# Substitutions in a minibinder against a DUF1934 protein

The target was the DUF1934 domain-containing protein of Limosilactobacillus equigenerosi.

Target sequence: MVETRAVRVKLATKLHVGDEHDQYSFEEPGQLAQLQNGRWYLRYTEHQNGVASPVQFRFDDEQIVLTRGKNPQTTLIFDAHQPATVQYPTAYGKLNLEVKTTTYAPLIDWTHAIGKVNLAYELHHQGHRLGKYQLTLQFQA

Starting binder sequence: NDEEEEKKLRSINYEGMSLETLEKYLARAEKQANKAFGKAMAPGIDPKRRKKLAARFMRVLKVIHHIKKLIRILLGLDPDQ

Structure prediction before any mutation:
């Protein structure tokens, strides 16, 4: 049975790229659902400077998959145990990106629709680190 | 400043440069491309800023492609590999 619950979503991201530091934070209404495949999904729309960007988190047993935006949609895979590869299309071919998750800390109560997910990760391309990132996701019914 | 470095890298005539000089500029271009891309991939980034960074990345990637082609020619390799 598919069940959808309204939640409040908070997302905070910190990043270090080169010598530069940036951070982003959002609070949005969202929907938490478990689909017939048994997987849990959190969906919300980020609103920033008049632009609406769809966001989805898919929660697998040992992975969290984040997709954000449209044209292009970006995908990041956070694996608890090993680096994950994602592809980014360019005019010169697809870039293979490696997501190396260094902190994988989901703490979720699906019954009560409340969770806090702490992820730290690095992005790598051709053996070079592009940046370090910290992501905190909170949701609550 | 990243915008100024990108413009400089795009304005340079790489033809006739030595292998050593081309490799120096390749490293600079790759650094700029990696920085722009690393920022653009951040969750929660402002869509307008992401668009600007993605565009910068693509412009620098074109420079990288050109420099790599010239390097392959100097090494006696297929310039399109």
């Amino acid at each position: 049975m598919v069940e959808t619950r309204a939640v409040r979503v908070k997302l905070a991201t910190k990043l270090h790229v080169g010598d530069e530091h940036d951070q982003y934070s959002f609070e949005e209404p969202g929907q938490l659902a478990q689909l017939q495949n048994g997987r849990w999904y959190l969906r919300y729309t980020e609103h920033q400077n008049g632009v609406a960007s769809p966001v989805q988190f898919r929660f697998d047993d040992e992975q969290i998959v984040l997709t954000r935006g449209k044209n292009p949609q970006t995908t990041l895979i956070f694996d608890a145990h090993q680096p994950a590869t994602v592809q980014y299309p360019t005019a010169y071919g697809k870039l293979n990106l490696e997501v190396k998750t260094t902190t994988y800390a989901p703490l979720i109560d699906w019954t009560h629709a409340i969770g806090k997910v702490n992820l730290a990760y690095e992005l790598h391309h051709q053996g070079h680190r592009l940046g370090k990132y910290q992501l905190t996701l909170q949701f609550q019914a | 400043n990243d915008e100024e470095e990108e413009k400089k890298l795009r304005s340079i005539n790489y033809e006739g440069m030595s292998l050593e000089t081309l490799e120096k500029y390749l490293a600079r271009a790759e650094k700029q491309a990696n920085k722009a891309f690393g920022k653009a991939m951040a969750p929660g980034i402002d869509p307008k800023r992401r668009k600007k960074l993605a565009a910068r990345f693509m412009r620098v990637l074109k420079v990288i492609h050109h420099i790599k082609k010239l390097i392959r020619i100097l090494l006696g390799l297929d310039p399109d590999q």

Every structure and binding outcome here was predicted from a model of the interface, not measured.

## P to V at position 43 and M to E at position 58

The first design changed P to V at binder loop position 43 and M to E at position 58 in helix 3. Predicted binding was improved over the start. V43 kept the proline's backbone hydrogen bond to target T13 and its packing against L66 and L135, while trading L76 for L11. Valine plausibly suited this nonpolar patch. M58 had rested against target T90, A91 and Y92, whereas E58 only grazed the first two. Neither substitution could be credited alone. Both were carried forward in the reference, the best design so far, on which the next was built.

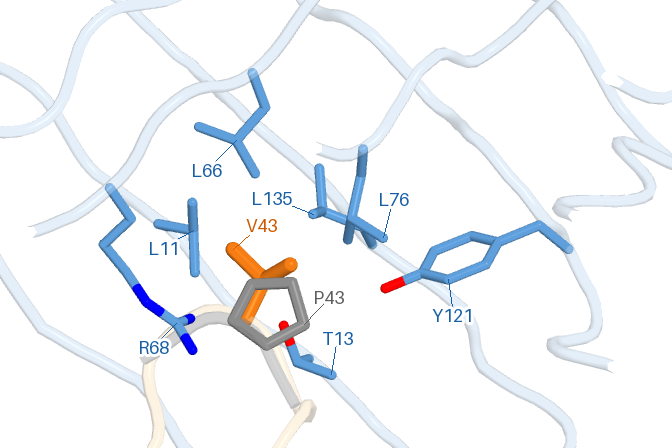
P to V at position 43 near target L11, T13, L66 and L135, with the old side chain gray, the new one orange and target residues blue. Only one of the repeated predictions is pictured each time, with dashes for its possible hydrogen bonds; a bond that most other predictions lack is treated as absent in the text.

## K to R at position 48 and A to S at position 54

Two substitutions in helix 3, K to R at position 48 and A to S at position 54, left predicted binding unchanged. Unlike the lysine, R48 settled against target N49 and hydrogen-bonded to its backbone, but binder A42 lost a backbone hydrogen bond to target R68. S54, like the alanine, hardly reached target Y88. Neither was kept.

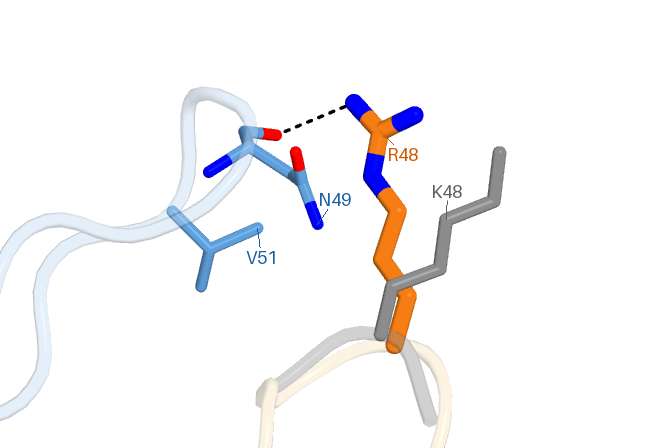
K to R at position 48, beside target N49 and V51.

## F to W at position 37

Changing F to W at position 37, in helix 2, improved predicted binding. The tryptophan kept the phenylalanine's contacts with target Y88, L95, L97 and L130 and extended to H125. Binder M41 also gained contact with L97, although A42 and V43 lost some contacts. The larger ring probably covered this mostly hydrophobic surface more fully. This design became the reference.

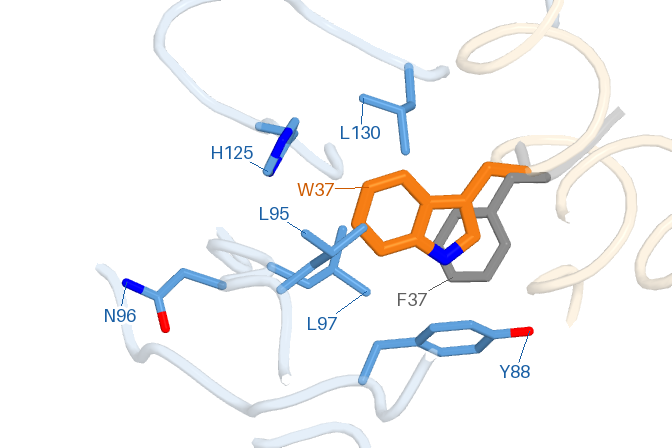
F to W at position 37, among target Y88, L95, L97, H125 and L130.

## A to M at position 42

Predicted binding was unchanged by A to M at loop position 42. The alanine had touched only target L15, while methionine also spread across T13, K14, D22, Q23 and Y24. Much of that added surface was polar, so it may have offered a nonpolar side chain little reward. The reference kept A42.

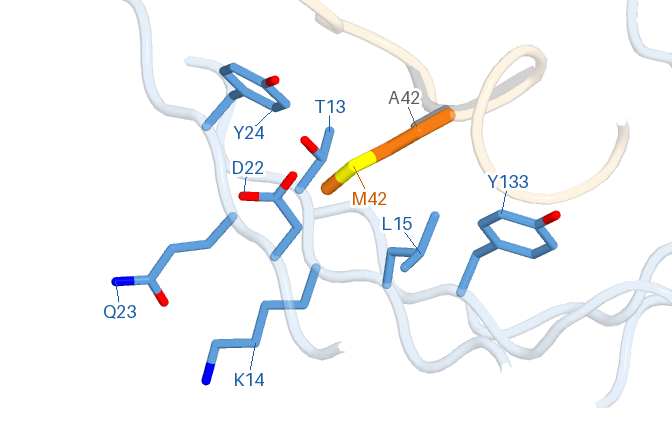
A to M at position 42, with target T13, L15, D22 and Y24.

## P to W at position 47

With P to W at position 47, at the start of helix 3, predicted binding held steady. The proline had lain against target Q48 and V51, and tryptophan retained only V51. Binder D46 and R50 gained hydrogen bonds to target Q48 and T74, respectively, perhaps offsetting the loss. The substitution was not adopted.

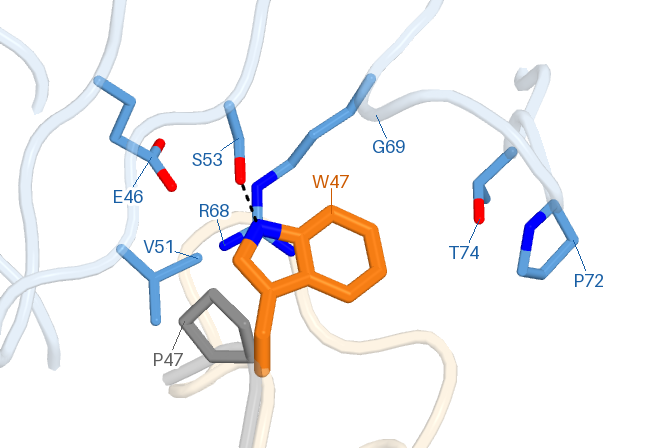
P to W at position 47, near target V51, S53 and P72.

## E to H at position 58 and K to V at position 62

This design combined E to H at position 58 with K to V at position 62, both in helix 3, and predicted binding was unchanged. H58 leaned on target T90 as the glutamate did in the reference, and V62 took over the lysine's contact with Y92. This target loop seemed to accept quite different side chains. The reference stood.

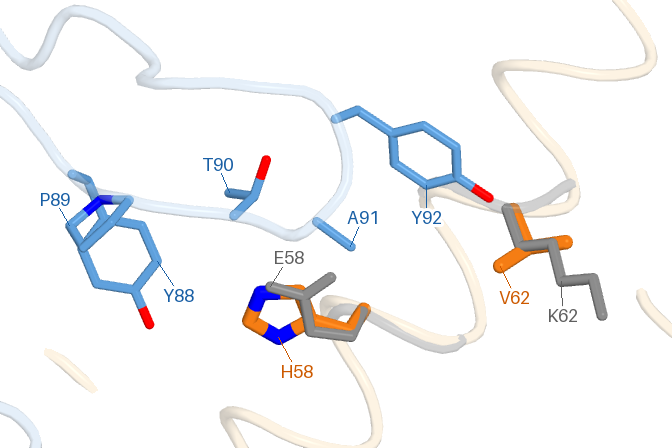
E to H at position 58 and K to V at position 62, beside target T90 and Y92.

## G to R at position 44 and F to L at position 57

Pairing G to R at loop position 44 with F to L at position 57 in helix 3 reduced predicted binding. R44 reached target Y24 and F26, formed a salt bridge with E46, and replaced the glycine's backbone hydrogen bond to Q48 with a side-chain one. However, binder A42 lost target L15, and V43 bonded to R68 instead of T13, suggesting a displaced loop. The smaller L57 kept target Y88 but lost L95. Either substitution could have been responsible, and both were dropped.

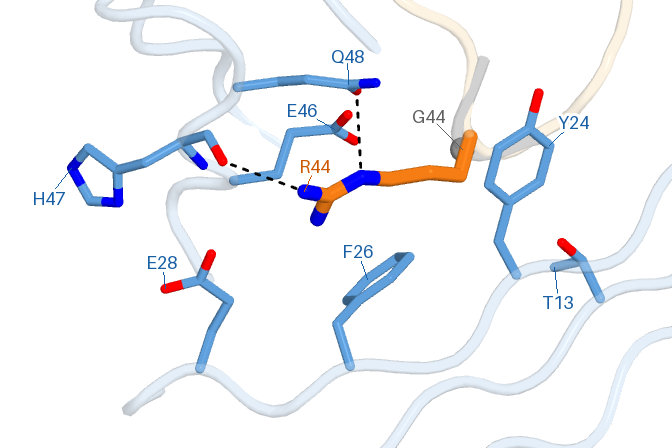
G to R at position 44, with target Y24, F26, E46 and Q48.

## G to E at position 38

Predicted binding was reduced when G became E at position 38, in helix 2. The backbone hydrogen bond to target Y133 survived, and the new side chain pressed against L15, L130 and G131. Next door, binder K39 lost its packing on target V17 and E20. A side chain here may have hindered the helix's close approach, and a charge was an unlikely match for leucines. G38 stayed.

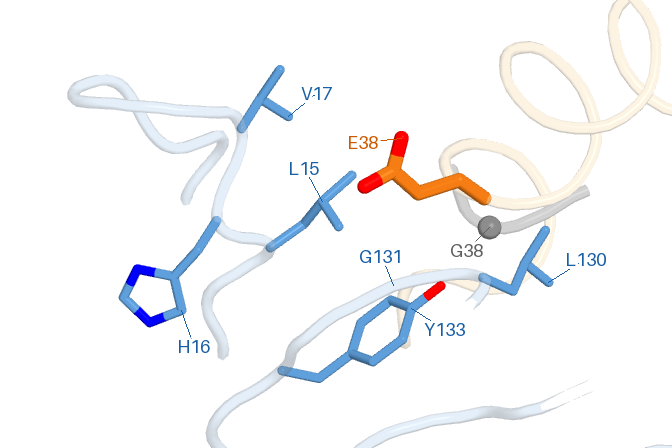
G to E at position 38, near target L15, L130, G131 and Y133.

## I to W at position 45 and K to L at position 62

Together, I to W at loop position 45 and K to L at position 62 in helix 3 reduced predicted binding. W45 kept target Y24 and added L15 and D22, but gave up the isoleucine's backbone hydrogen bonds to Q48 and R68. Binder G44 and R49 also lost hydrogen bonds, though M41 and A42 gained ones to R68. Since L62 preserved the contact with target Y92, the bulky tryptophan was the likelier cause, but it was not tested alone. Neither was retained.

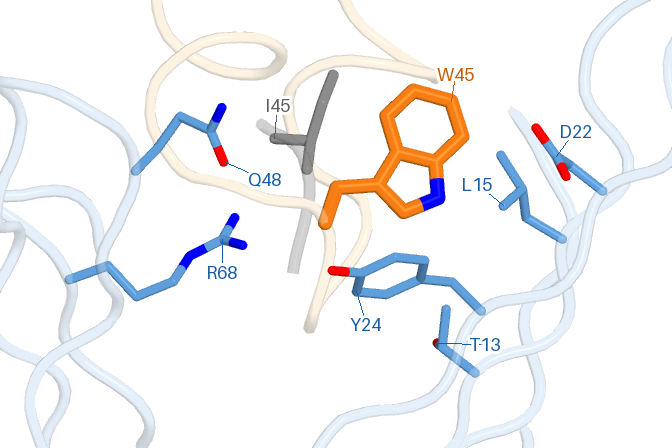
I to W at position 45, among target L15, D22, Y24, Q48 and R68.

## R to N at position 50

Substituting R to N at position 50, in helix 3, made no difference to predicted binding. The arginine had only brushed target R68, P72, T74 and Y88, and the shorter asparagine made no lasting contact. There was apparently little to lose. The reference kept R50.

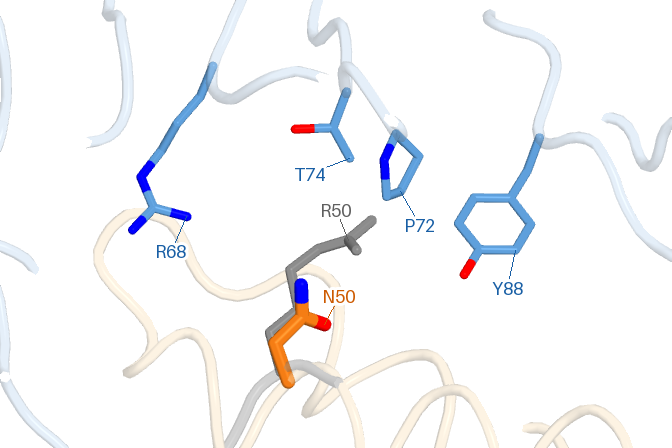
R to N at position 50, with target R68, P72, T74 and Y88.

## I to L at position 45

Predicted binding was unchanged after I to L at loop position 45. Leucine preserved the packing against target Y24 and the backbone hydrogen bond to R68, although positions 44 and 45 both lost their bonds to Q48. Elsewhere, binder K35 gained a salt bridge with target E20. A side chain of similar size and character seemed an adequate substitute, but I45 remained.

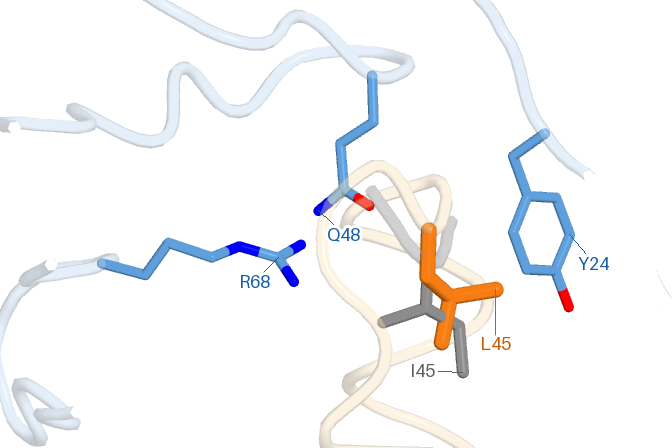
I to L at position 45, beside target Y24, Q48 and R68.

## R to Q at position 49

The design with R to Q at position 49, in helix 3, matched the reference in predicted binding. The arginine had formed a salt bridge with target D22 and a hydrogen bond to Y24, whereas the neutral glutamine merely skimmed Y24. Those interactions may have been worth little, or a new salt bridge between binder K35 and target E20 may have compensated. The substitution was set aside.

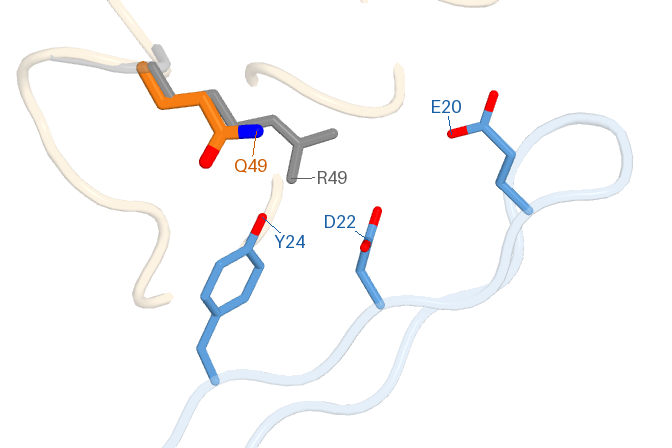
R to Q at position 49, near target E20, D22 and Y24.

## G to Y at position 44

On its own, G to Y at loop position 44 reduced predicted binding. The tyrosine lay against target Y24, but the backbone hydrogen bond to Q48 disappeared and binder I45 lost its own contact with Y24. Glycine can adopt backbone angles that strain other residues, and the loop may have needed that freedom or simply lacked room. G44 was retained.

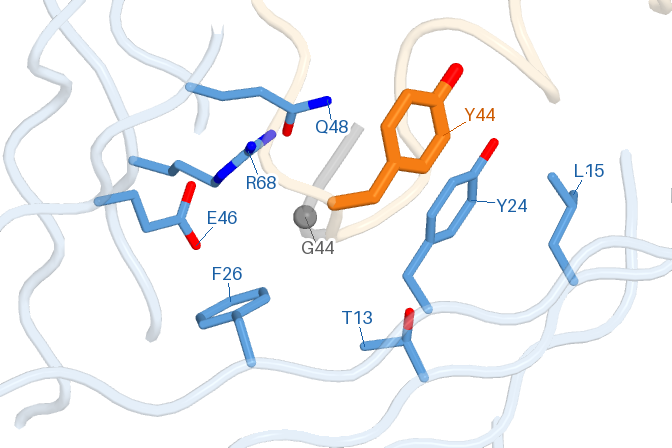
G to Y at position 44, with target Y24, F26 and Q48.

## L to R at position 61

Changing L to R at position 61, in helix 3, left predicted binding where it was. The leucine had touched target T90, Y92 and L95, and arginine kept only L95. The contacts did not explain why this loss was tolerated. The reference kept L61.

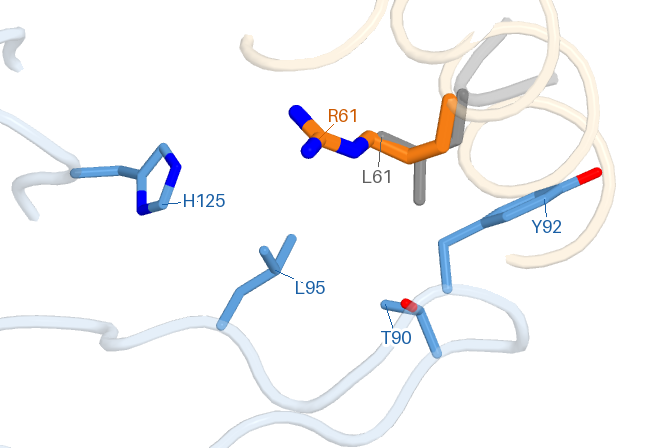
L to R at position 61, beside target T90, Y92 and L95.

## G to I at position 38 and A to I at position 42

Predicted binding was reduced with G to I at position 38 in helix 2 and A to I at loop position 42. I38 kept the backbone hydrogen bond to target Y133 and added packing on L15, V17 and L130. I42 kept L15 and gained T13, Y24 and a backbone hydrogen bond to R68. As with E38, binder K39 lost its packing on target V17 and E20. Because methionine had been tolerated at 42, crowding at 38 was the more probable cause. Both were discarded.

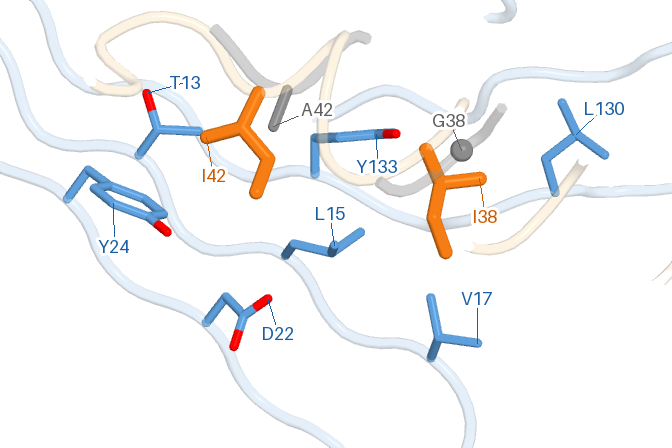
G to I at position 38 and A to I at position 42, with target T13, L15, V17, Y24 and L130.

## G to R at position 44 and K to D at position 62

Combining G to R at loop position 44 with K to D at position 62 in helix 3 reduced predicted binding. D62 stayed against target Y92 and added a hydrogen bond to it. R44 again reached target Y24, F26 and E46, but lost the glycine's bond to Q48, while binder A42 and V43 lost L15 and T13, respectively. The recurring pattern pointed toward position 44 without clearing D62. The reference stood.

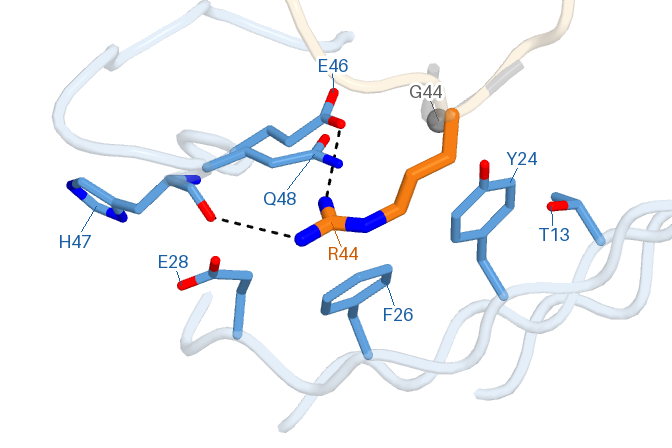
G to R at position 44, among target T13, Y24, F26, E46 and Q48.

## G to S at position 38

With G to S at position 38, in helix 2, predicted binding was reduced. Serine kept the backbone hydrogen bond to target Y133, touched V17 and L130, and bonded to the L130 backbone. Binder K39 lost its packing on E20, but that had been harmless in other designs. Charged, nonpolar and small polar replacements had now all appeared in poorer designs, suggesting too little room for any side chain. G38 was kept.

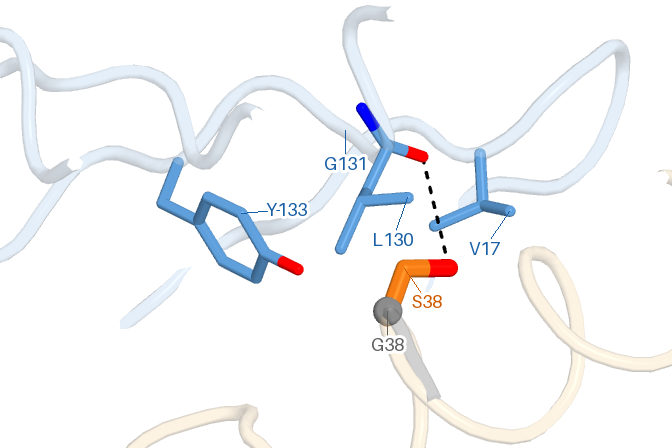
G to S at position 38, near target V17, L130 and Y133.

## M to V at position 41

Predicted binding was unchanged by M to V at position 41, in helix 2. The shorter valine held on to target Y88 and L123 but no longer reached T74 or L97, while binder R50 gained a hydrogen bond to T74. The remaining hydrophobic contact may have been sufficient. M41 stayed.

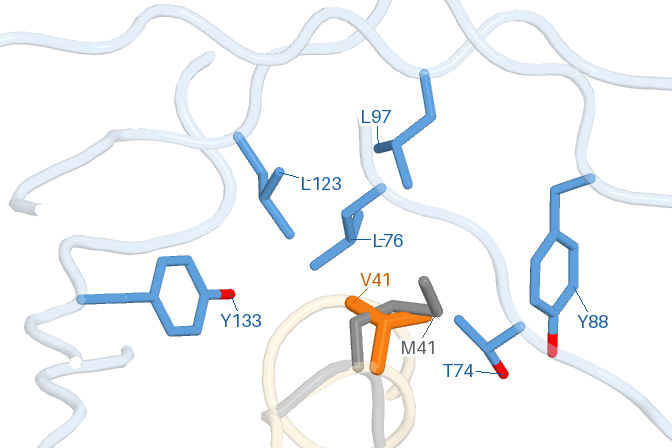
M to V at position 41, with target T74, Y88, L97 and L123.

## The final design

The best design overall carried P to V at position 43, M to E at position 58 and F to W at position 37. Its predicted binding was greatly improved over the start, and its interface was modelled with confidence.

Final binder sequence: NDEEEEKKLRSINYEGMSLETLEKYLARAEKQANKAWGKAMAVGIDPKRRKKLAARFERVLKVIHHIKKLIRILLGLDPDQ

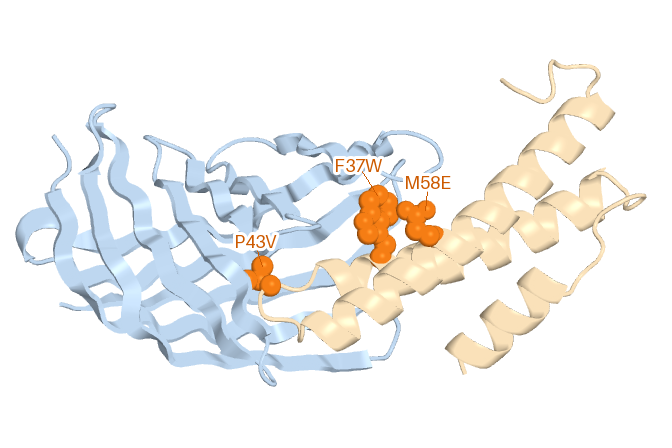
The whole final complex, with the target pale blue, the binder pale orange and side chains that differ from the start as orange spheres.

## What this target wants from a binder

The predictions favored a large aromatic side chain at binder position 37, against target Y88, L95, L97, H125 and L130. Tryptophan there was the only substitution that improved predicted binding alone. Nonpolar M41 and F57 shared this surface, and valine also served at 41.

In the loop, the favored design placed V43 against target L66 and L135, though it arrived together with E58. A medium-sized aliphatic residue, I or L, suited position 45 beside target Y24. The binder backbone supplied hydrogen bonds to target T13, Q48, R68 and Y133.

The predictions favored keeping glycine at positions 38 and 44, where every design with a replacement fared worse despite new contacts. More tentatively, they argued against tryptophan at 45. Positions 42, 47, 49, 50 and 61 each tolerated the single substitution tried, without gain. Overall, they favored filling the hydrophobic surface around position 37 while leaving both glycines free of added bulk.